# Editing a minibinder against a sensor histidine kinase/response regulator

Target, from a Zetaproteobacteria sensor histidine kinase/response regulator (possibly a single domain): MSDYITEALQNRRVLIADDDTAVRKLLVKIMTKKGFDVTDAEDGKRALELYRHAAGGFDLLMTDICMPEMNGCDLIREIRRQDQCLPIIVVSGYADPDLVIEIEACNATLFEKPIDFRALYQCLDSLQSVGSN

Starting binder, 76 residues: PKSVEEFSDAELMAAALKSFVKDKEESQRKPTKEDYEKWREKIRNDFKILVEYIDDPEDKELLKEMVKKYLKSLNQ

The predicted pose of the binder on its target:
């Protein structure tokens, strides 16, 4: 009997979409150090292409909102048409209340830049404990 | 010229911290001195979190120096 939550984290495939090269490279470095198999994209169009062509899929999406070609909200909507369960983390330098409502309606979690990595790891841990209250 | 691929963890973290303020400046019309003080406070708090994820002591000191210089330069 496999521990499906633990096994998912052991495979740890993350897709990172952010058009800020320094931020994207930082996330790649940090997530790689934490054992993730990282695929990154410089915009939403490339991220969606990578998502659709990945055999075996991804275990986590991390995306910025303000990206060229396809913004993060459009990316999330496209992915949610195919995958209701994929954990999605949105990273933004500024999020107004309407954006927060929209992101939460897509079952995604918003983090303000720079990412509070303690909170990120708590969020990842909570994916193993859905509904604990 | 140094490419981002050659950046240490400290250099990448400093760039991310600067990106936060740049986004705020672009999104907010006529930031006040009070706004800059709030942003400095956030940068200090974020630095305290990020520095704990750097293992190399020399790189830790580099981040400290970069953040100190950056905070001093904000709002000229």
């Amino acid at each position: 009997m496999s521990d499906y939550i633990t096994e998912a984290l052991q495979n740890r495939r993350v897709l990172i979409a952010d058009d800020d090269t320094a931020v994207r490279k930082l996330l790649v470095k940090i997530m790689t150090k934490k054992g993730f198999d990282v695929t990154d994209a410089e915009d939403g169009k490339r991220a969606l292409e990578l998502y659709r062509h990945a055999a075996g899929g991804f275990d986590l999406l991390m995306t910025d909102i303000c990206m060229p070609e396809m913004n993060g909200c459009d990316l999330i909507r496209e992915i949610r048409r195919q995958d209701q369960c994929l954990p999605i983390i949105v990273v933004s330098g500024y999020a107004d209340p309407d954006l927060v409502i929209e992101i939460e309606a897509c079952n995604a979690t918003l983090f303000e830049k720079p990412i509070d990595f303690r909170a990120l790891y708590q969020c990842l841990d909570s994916l193993q404990s859905v509904g604990s209250n | 010229p140094k490419s981002v691929e050659e950046f240490s963890d400290a250099e990448l973290m400093a760039a991310a911290l600067k990106s936060f303020v740049k986004d705020k400046e672009e999104s907010q019309r006529k930031p006040t001195k009070e706004d800059y003080e709030k942003w400095r406070e956030k940068i200090r708090n974020d630095f305290k979190i990020l520095v704990e994820y750097i293992d190399d002591p020399e790189d830790k000191e580099l981040l400290k120096e970069m953040v100190k210089k950056y905070l001093k330069s904000l709002n000229q």

The site comprised a target helix running through T21 to K33, loops containing D20 and Y94, and a stretch from E112 through P114 to helical F117, R118 and Y121. The binder's opening loop and helix 1 lay along the first of these, with helix 1 continuing to Y94 and P114. Its helix 2 met the stretch from E112 to Y121.

All structures and outcomes here were computed, not measured in an assay. Each step edited the current lead, the best design up to that point, and was compared with it.

## Step 1: S19D

The S19D variant lost heavily on predicted affinity. In helix 1, S19 had hydrogen-bonded to target D20. The variant could not be placed reliably on the target, plausibly because the new carboxylate and D20 repelled each other.

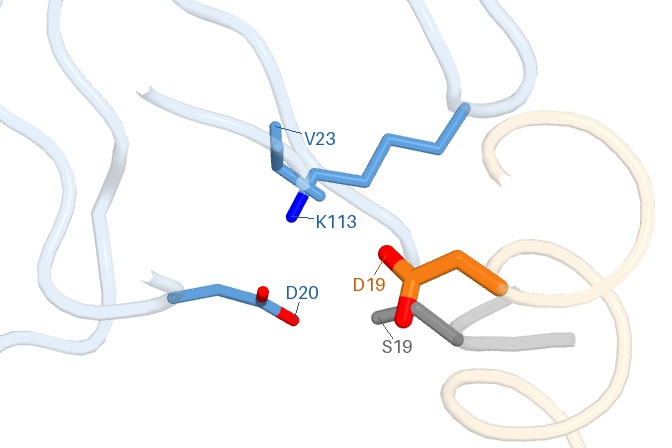
S19D near target D20, V23 and K113, with the old side chain gray, the new one orange and target residues blue. Only one of the repeated predictions is pictured each time, with dashes for its possible hydrogen bonds; the discussion ignores those that don't recur across predictions.

## Step 2: S19A/K42R/E61K

Predicted affinity following S19A/K42R/E61K decreased. Binder S19 had bonded to target D20, K42 in helix 2 had rested against target E112, and E61 in helix 3 had made no lasting contact. The variant's position was uncertain, and no single edit could be blamed.

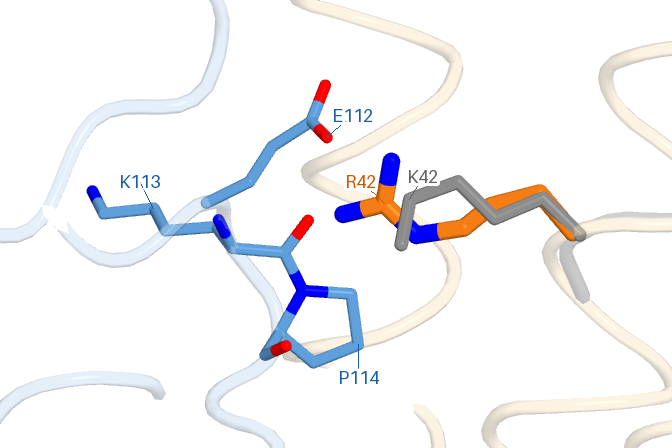
K42R near target E112, K113 and P114, with the variant laid onto the earlier design's pose.

## Step 3: D46N

With D46N, the binder was expected to bind far more tightly. In helix 2, D46 had simply leaned on target P114. N46 hydrogen-bonded to the backbone of target I115 and F117 and nestled against F117. An amide can donate hydrogen bonds as well as accept them, which probably suited this exposed backbone better than a carboxylate did. This variant became the current lead.

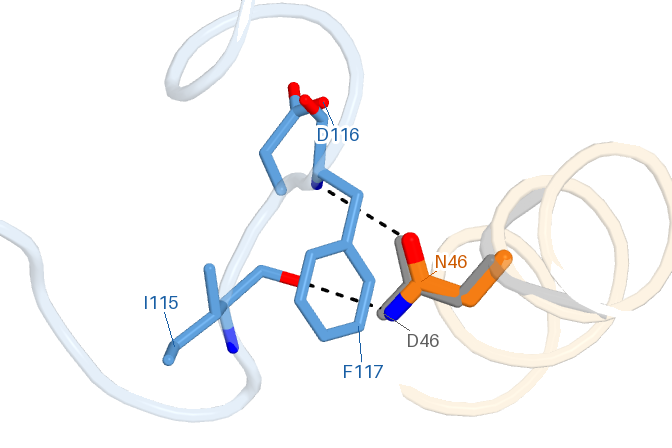
D46N near target I115, D116 and F117, with the old binder laid onto the new pose.

## Step 4: A15Y/F20Y/D23W

The A15Y/F20Y/D23W variant fell far behind on predicted affinity. Binder F20 had sat among target V23, K113, P114, I115 and F117, whereas Y20 kept only K113 and P114. W23 gave up a salt bridge to target K113 and met G93 and Y94 instead, while Y15 pressed more fully on target A22. Crowding along helix 1 may have contributed, but the edits could not be separated.

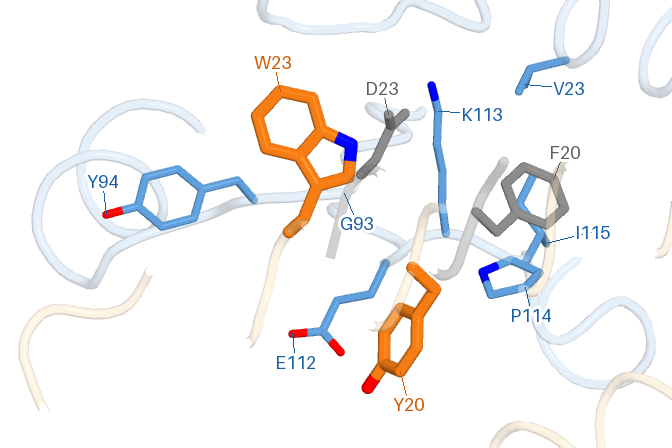
F20Y and D23W near target V23, G93, Y94, K113, P114 and I115.

## Step 5: F20I

Modelled affinity following F20I dropped sharply. Isoleucine still touched target V23, K113 and P114 but no longer reached I115 or F117. Hydrophobicity alone was apparently insufficient: the short, branched side chain probably filled this recess less well than a flat ring.

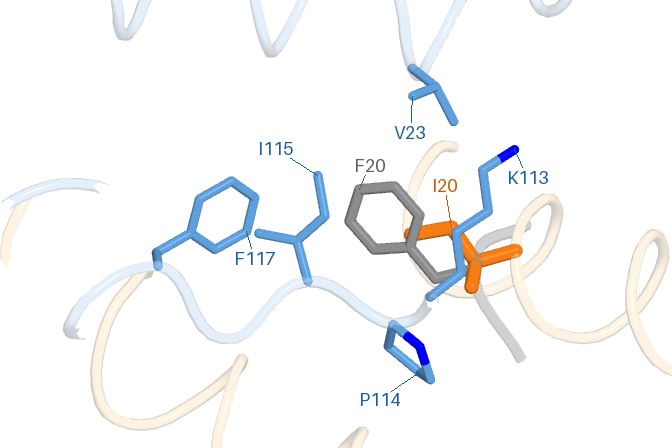
F20I near target V23, K113, P114, I115 and F117.

## Step 6: M13F

With M13F, the binder was expected to bind about as tightly. This helix 1 position kept its contact with target L26 and added K29. Either nonpolar side chain seemed adequate to cover the leucine, and M13 was retained.

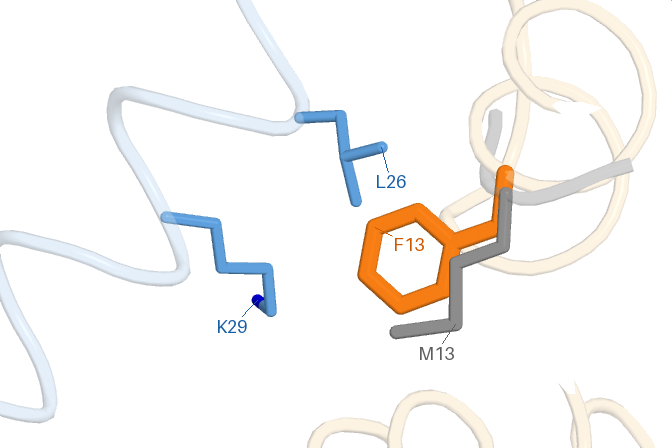
M13F near target L26 and K29.

## Step 7: M13H

The M13H variant lost on predicted affinity. H13 touched target L26 and F117, but binder V4 and E5 lost their contacts with the target helix. Since phenylalanine had been tolerated, the likely difficulty was a polar ring on a hydrophobic patch.

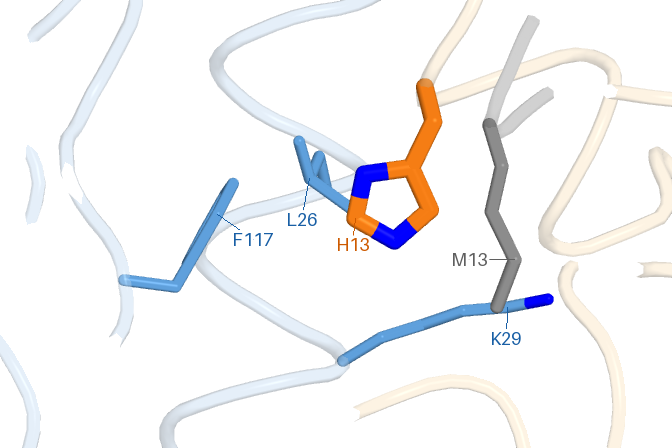
M13H near target L26, K29 and F117.

## Step 8: K24L

Computed affinity following K24L decreased. In helix 1, K24 had formed a salt bridge with target E112 and a hydrogen bond to the G93 backbone. Leucine lay against target G93 and P114 but could make neither polar interaction, which probably explained the loss.

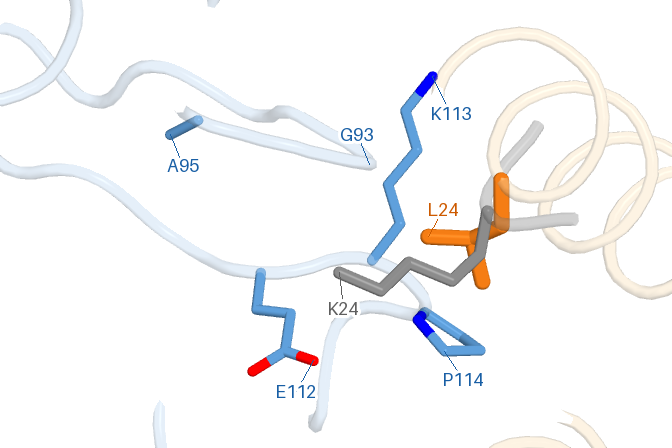
K24L near target G93, E112, K113 and P114.

## Step 9: V4A/F20R/K42G

With V4A/F20R/K42G, the binder was expected to bind far less tightly, and no dependable complex emerged. V4, in the opening loop, had covered target T21 and K25, F20 had filled its recess, and K42 had bonded to the target P114 backbone. Trimming two side chains and placing a charge in a largely nonpolar recess could each have contributed.

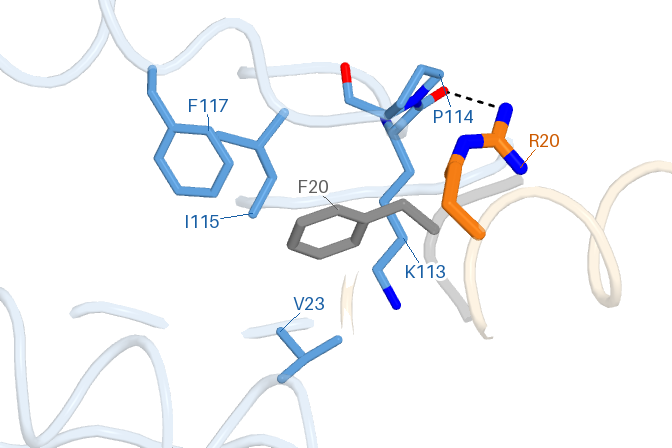
F20R near target V23, K113, P114, I115 and F117.

## Step 10: K42R

The K42R variant won on predicted affinity. Arginine preserved lysine's hydrogen bond to the target P114 backbone and extended to D116, while binder V21 gained contact with P114. The broad, positive guanidinium group plausibly suited the surface beside that aspartate. The same edit had fared differently in step 2, with other partners and before D46N. Here it was carried forward into the current lead.

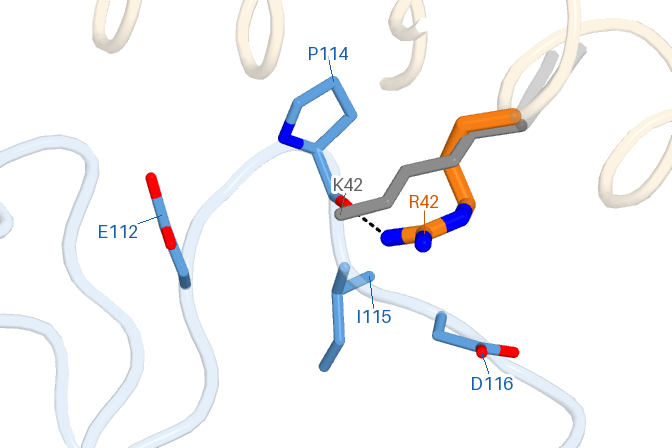
K42R near target E112, P114, I115 and D116.

## Step 11: N45D

Predicted affinity following N45D was essentially maintained. N45 in helix 2 had no persistent target contact, and D45 only grazed target R118. Opposite charges so loosely associated apparently offered little, and N45 stayed.

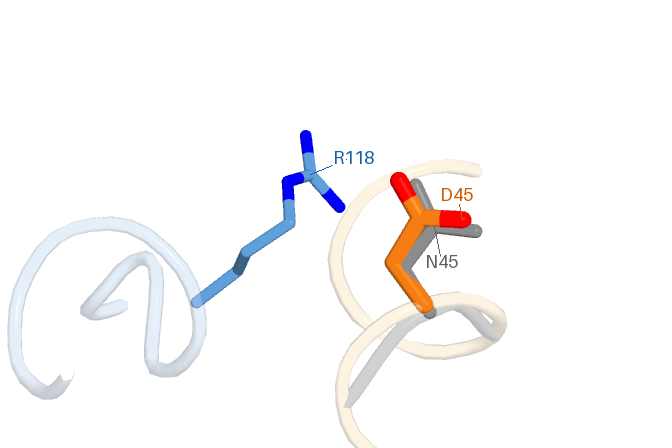
N45D near target R118.

## Step 12: F20H/I49V/Y53L

With F20H/I49V/Y53L, the binder was expected to bind more tightly. H20 lost target F117 but kept the rest of the recess and added a hydrogen bond to the I115 backbone. In helix 2, V49 retained isoleucine's contacts with target F117, R118 and Y121. L53 kept target K33 while giving up I30 and a hydrogen bond to Y121.

A flat ring able to bond to the backbone offered an attractive explanation, but no edit was isolated. All three entered the current lead.

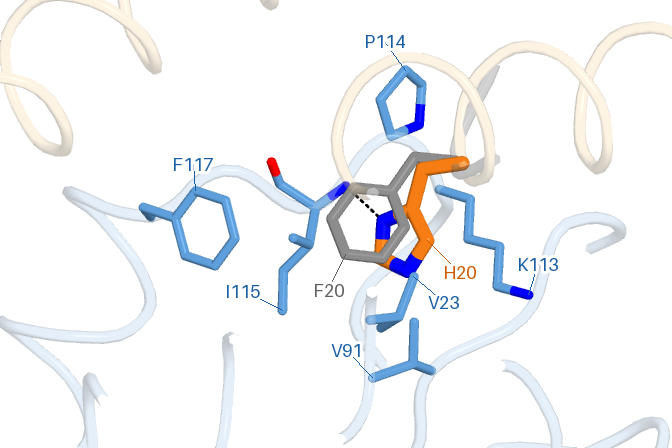
F20H near target V23, K113, P114, I115 and F117.

## Step 13: S27A

The S27A variant roughly tied on predicted affinity. S27 in helix 1 had hydrogen-bonded to the target G93 backbone and touched Y94. Alanine fitted against both without that bond, suggesting that the hydroxyl was dispensable. The current lead kept serine.

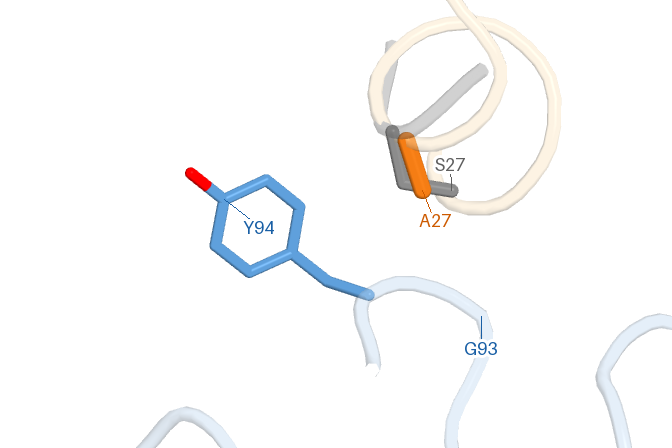
S27A near target G93 and Y94.

## Step 14: S19A

Modelled affinity following S19A was about unchanged, and the edit was not adopted. Alanine gave up the hydrogen bond to target D20 and only brushed D20 and V23. The penalty in step 1 therefore probably reflected the added charge more than the missing bond.

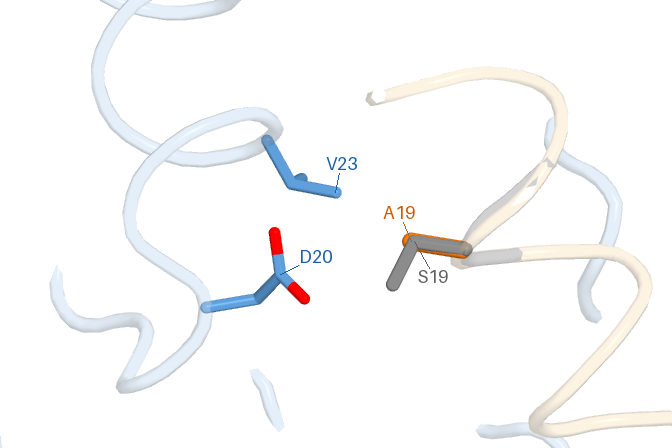
S19A near target D20 and V23.

## Step 15: S19A/S27A/F47Y

With S19A/S27A/F47Y, the binder was expected to bind about as tightly. Both alanines behaved as they had singly, and position 47 in helix 2 made no sustained target contact with either ring. Even together, the serine hydrogen bonds seemed expendable. The current lead stood.

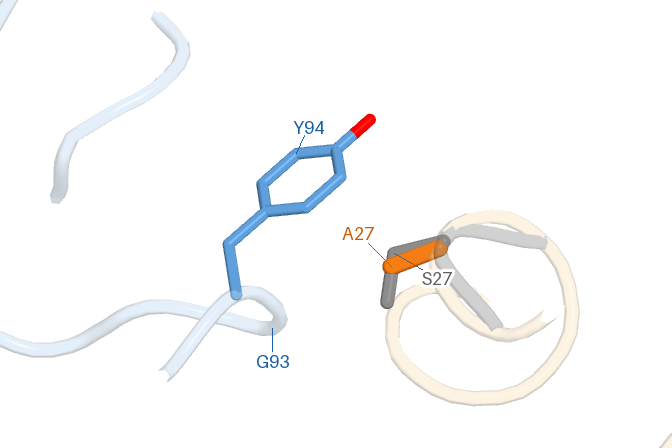
S27A near target G93 and Y94.

## Step 16: S27N/R42H/N45G

The S27N/R42H/N45G variant lost badly on predicted affinity. N27 lost the bond to target G93 and scarcely met Y94. H42 still touched target P114 and D116 but lacked arginine's backbone bond, and G45 lost a glancing contact with target R118. Because the G93 bond had seemed dispensable, likelier causes were the loss of arginine, a poor fit for asparagine, or glycine loosening helix 2, though none was tested alone.

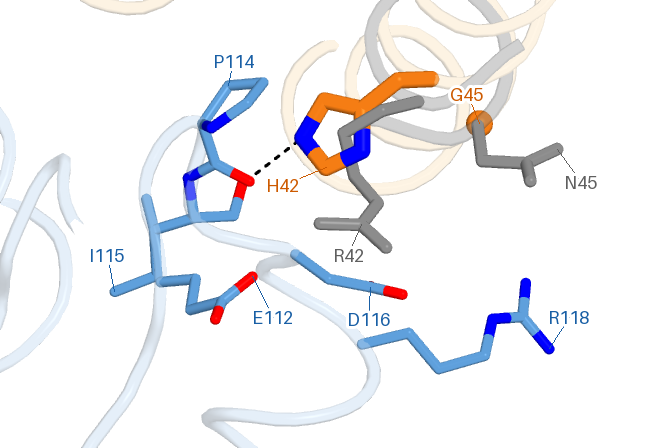
R42H and N45G near target P114, D116 and R118.

## Step 17: S8T

Computed affinity following S8T held roughly steady. Neither side chain at this binder loop position engaged the target consistently, so the extra methyl group presumably had little to act on. S8 was retained.

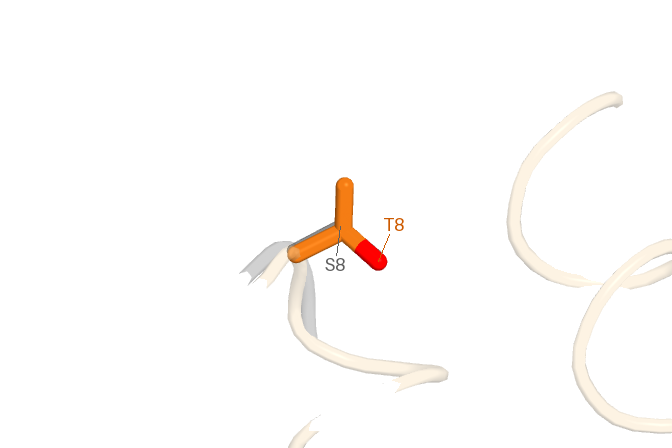
S8T, with no target residue close enough to be drawn.

## The resulting design and what the target favors

The best design came from step 12 and carried F20H/K42R/D46N/I49V/Y53L. Its interface was modelled with confidence, and it was predicted to bind far more tightly than the starting binder.

Final binder: PKSVEEFSDAELMAAALKSHVKDKEESQRKPTKEDYEKWRERIRNNFKVLVELIDDPEDKELLKEMVKKYLKSLNQ

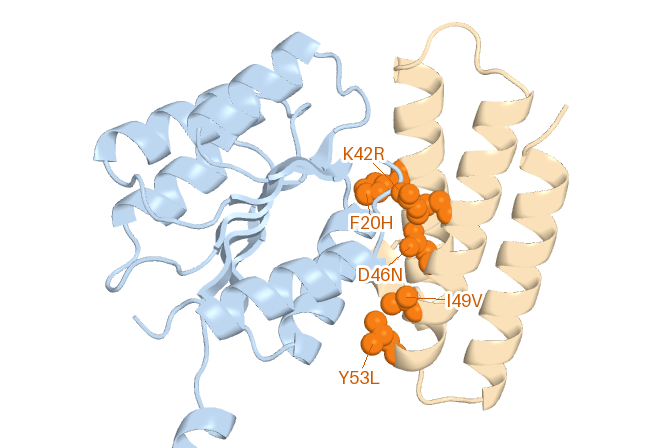
The whole final complex, with the target pale blue, the binder pale orange and side chains that differ from the start as orange spheres.

The predictions favored a binder that hydrogen-bonded to the target backbone from P114 to F117. That meant asparagine at binder position 46, arginine at 42, and a flat ring at 20 reaching target I115, either phenylalanine or, alongside V49 and L53, histidine. Lysine at binder position 24 anchored the neighboring target E112 and G93.

Nonpolar side chains covered the remaining core: binder L12, A16 and methionine or phenylalanine at 13 against target L26, and V49 and L50 against target F117. Binder E5, D9 and D23 paired with target K25, K29 and K113, although none was tested individually. Binder positions 19 and 27 accepted serine or alanine, and the conservative changes at 8, 45 and 47 made little difference.

The predictions argued against an acid at binder position 19 or 46, histidine at 13, isoleucine at 20 and leucine at 24. Tyrosine or arginine at 20, and histidine or glycine at 42, were also suspect, but appeared only in combination with other edits.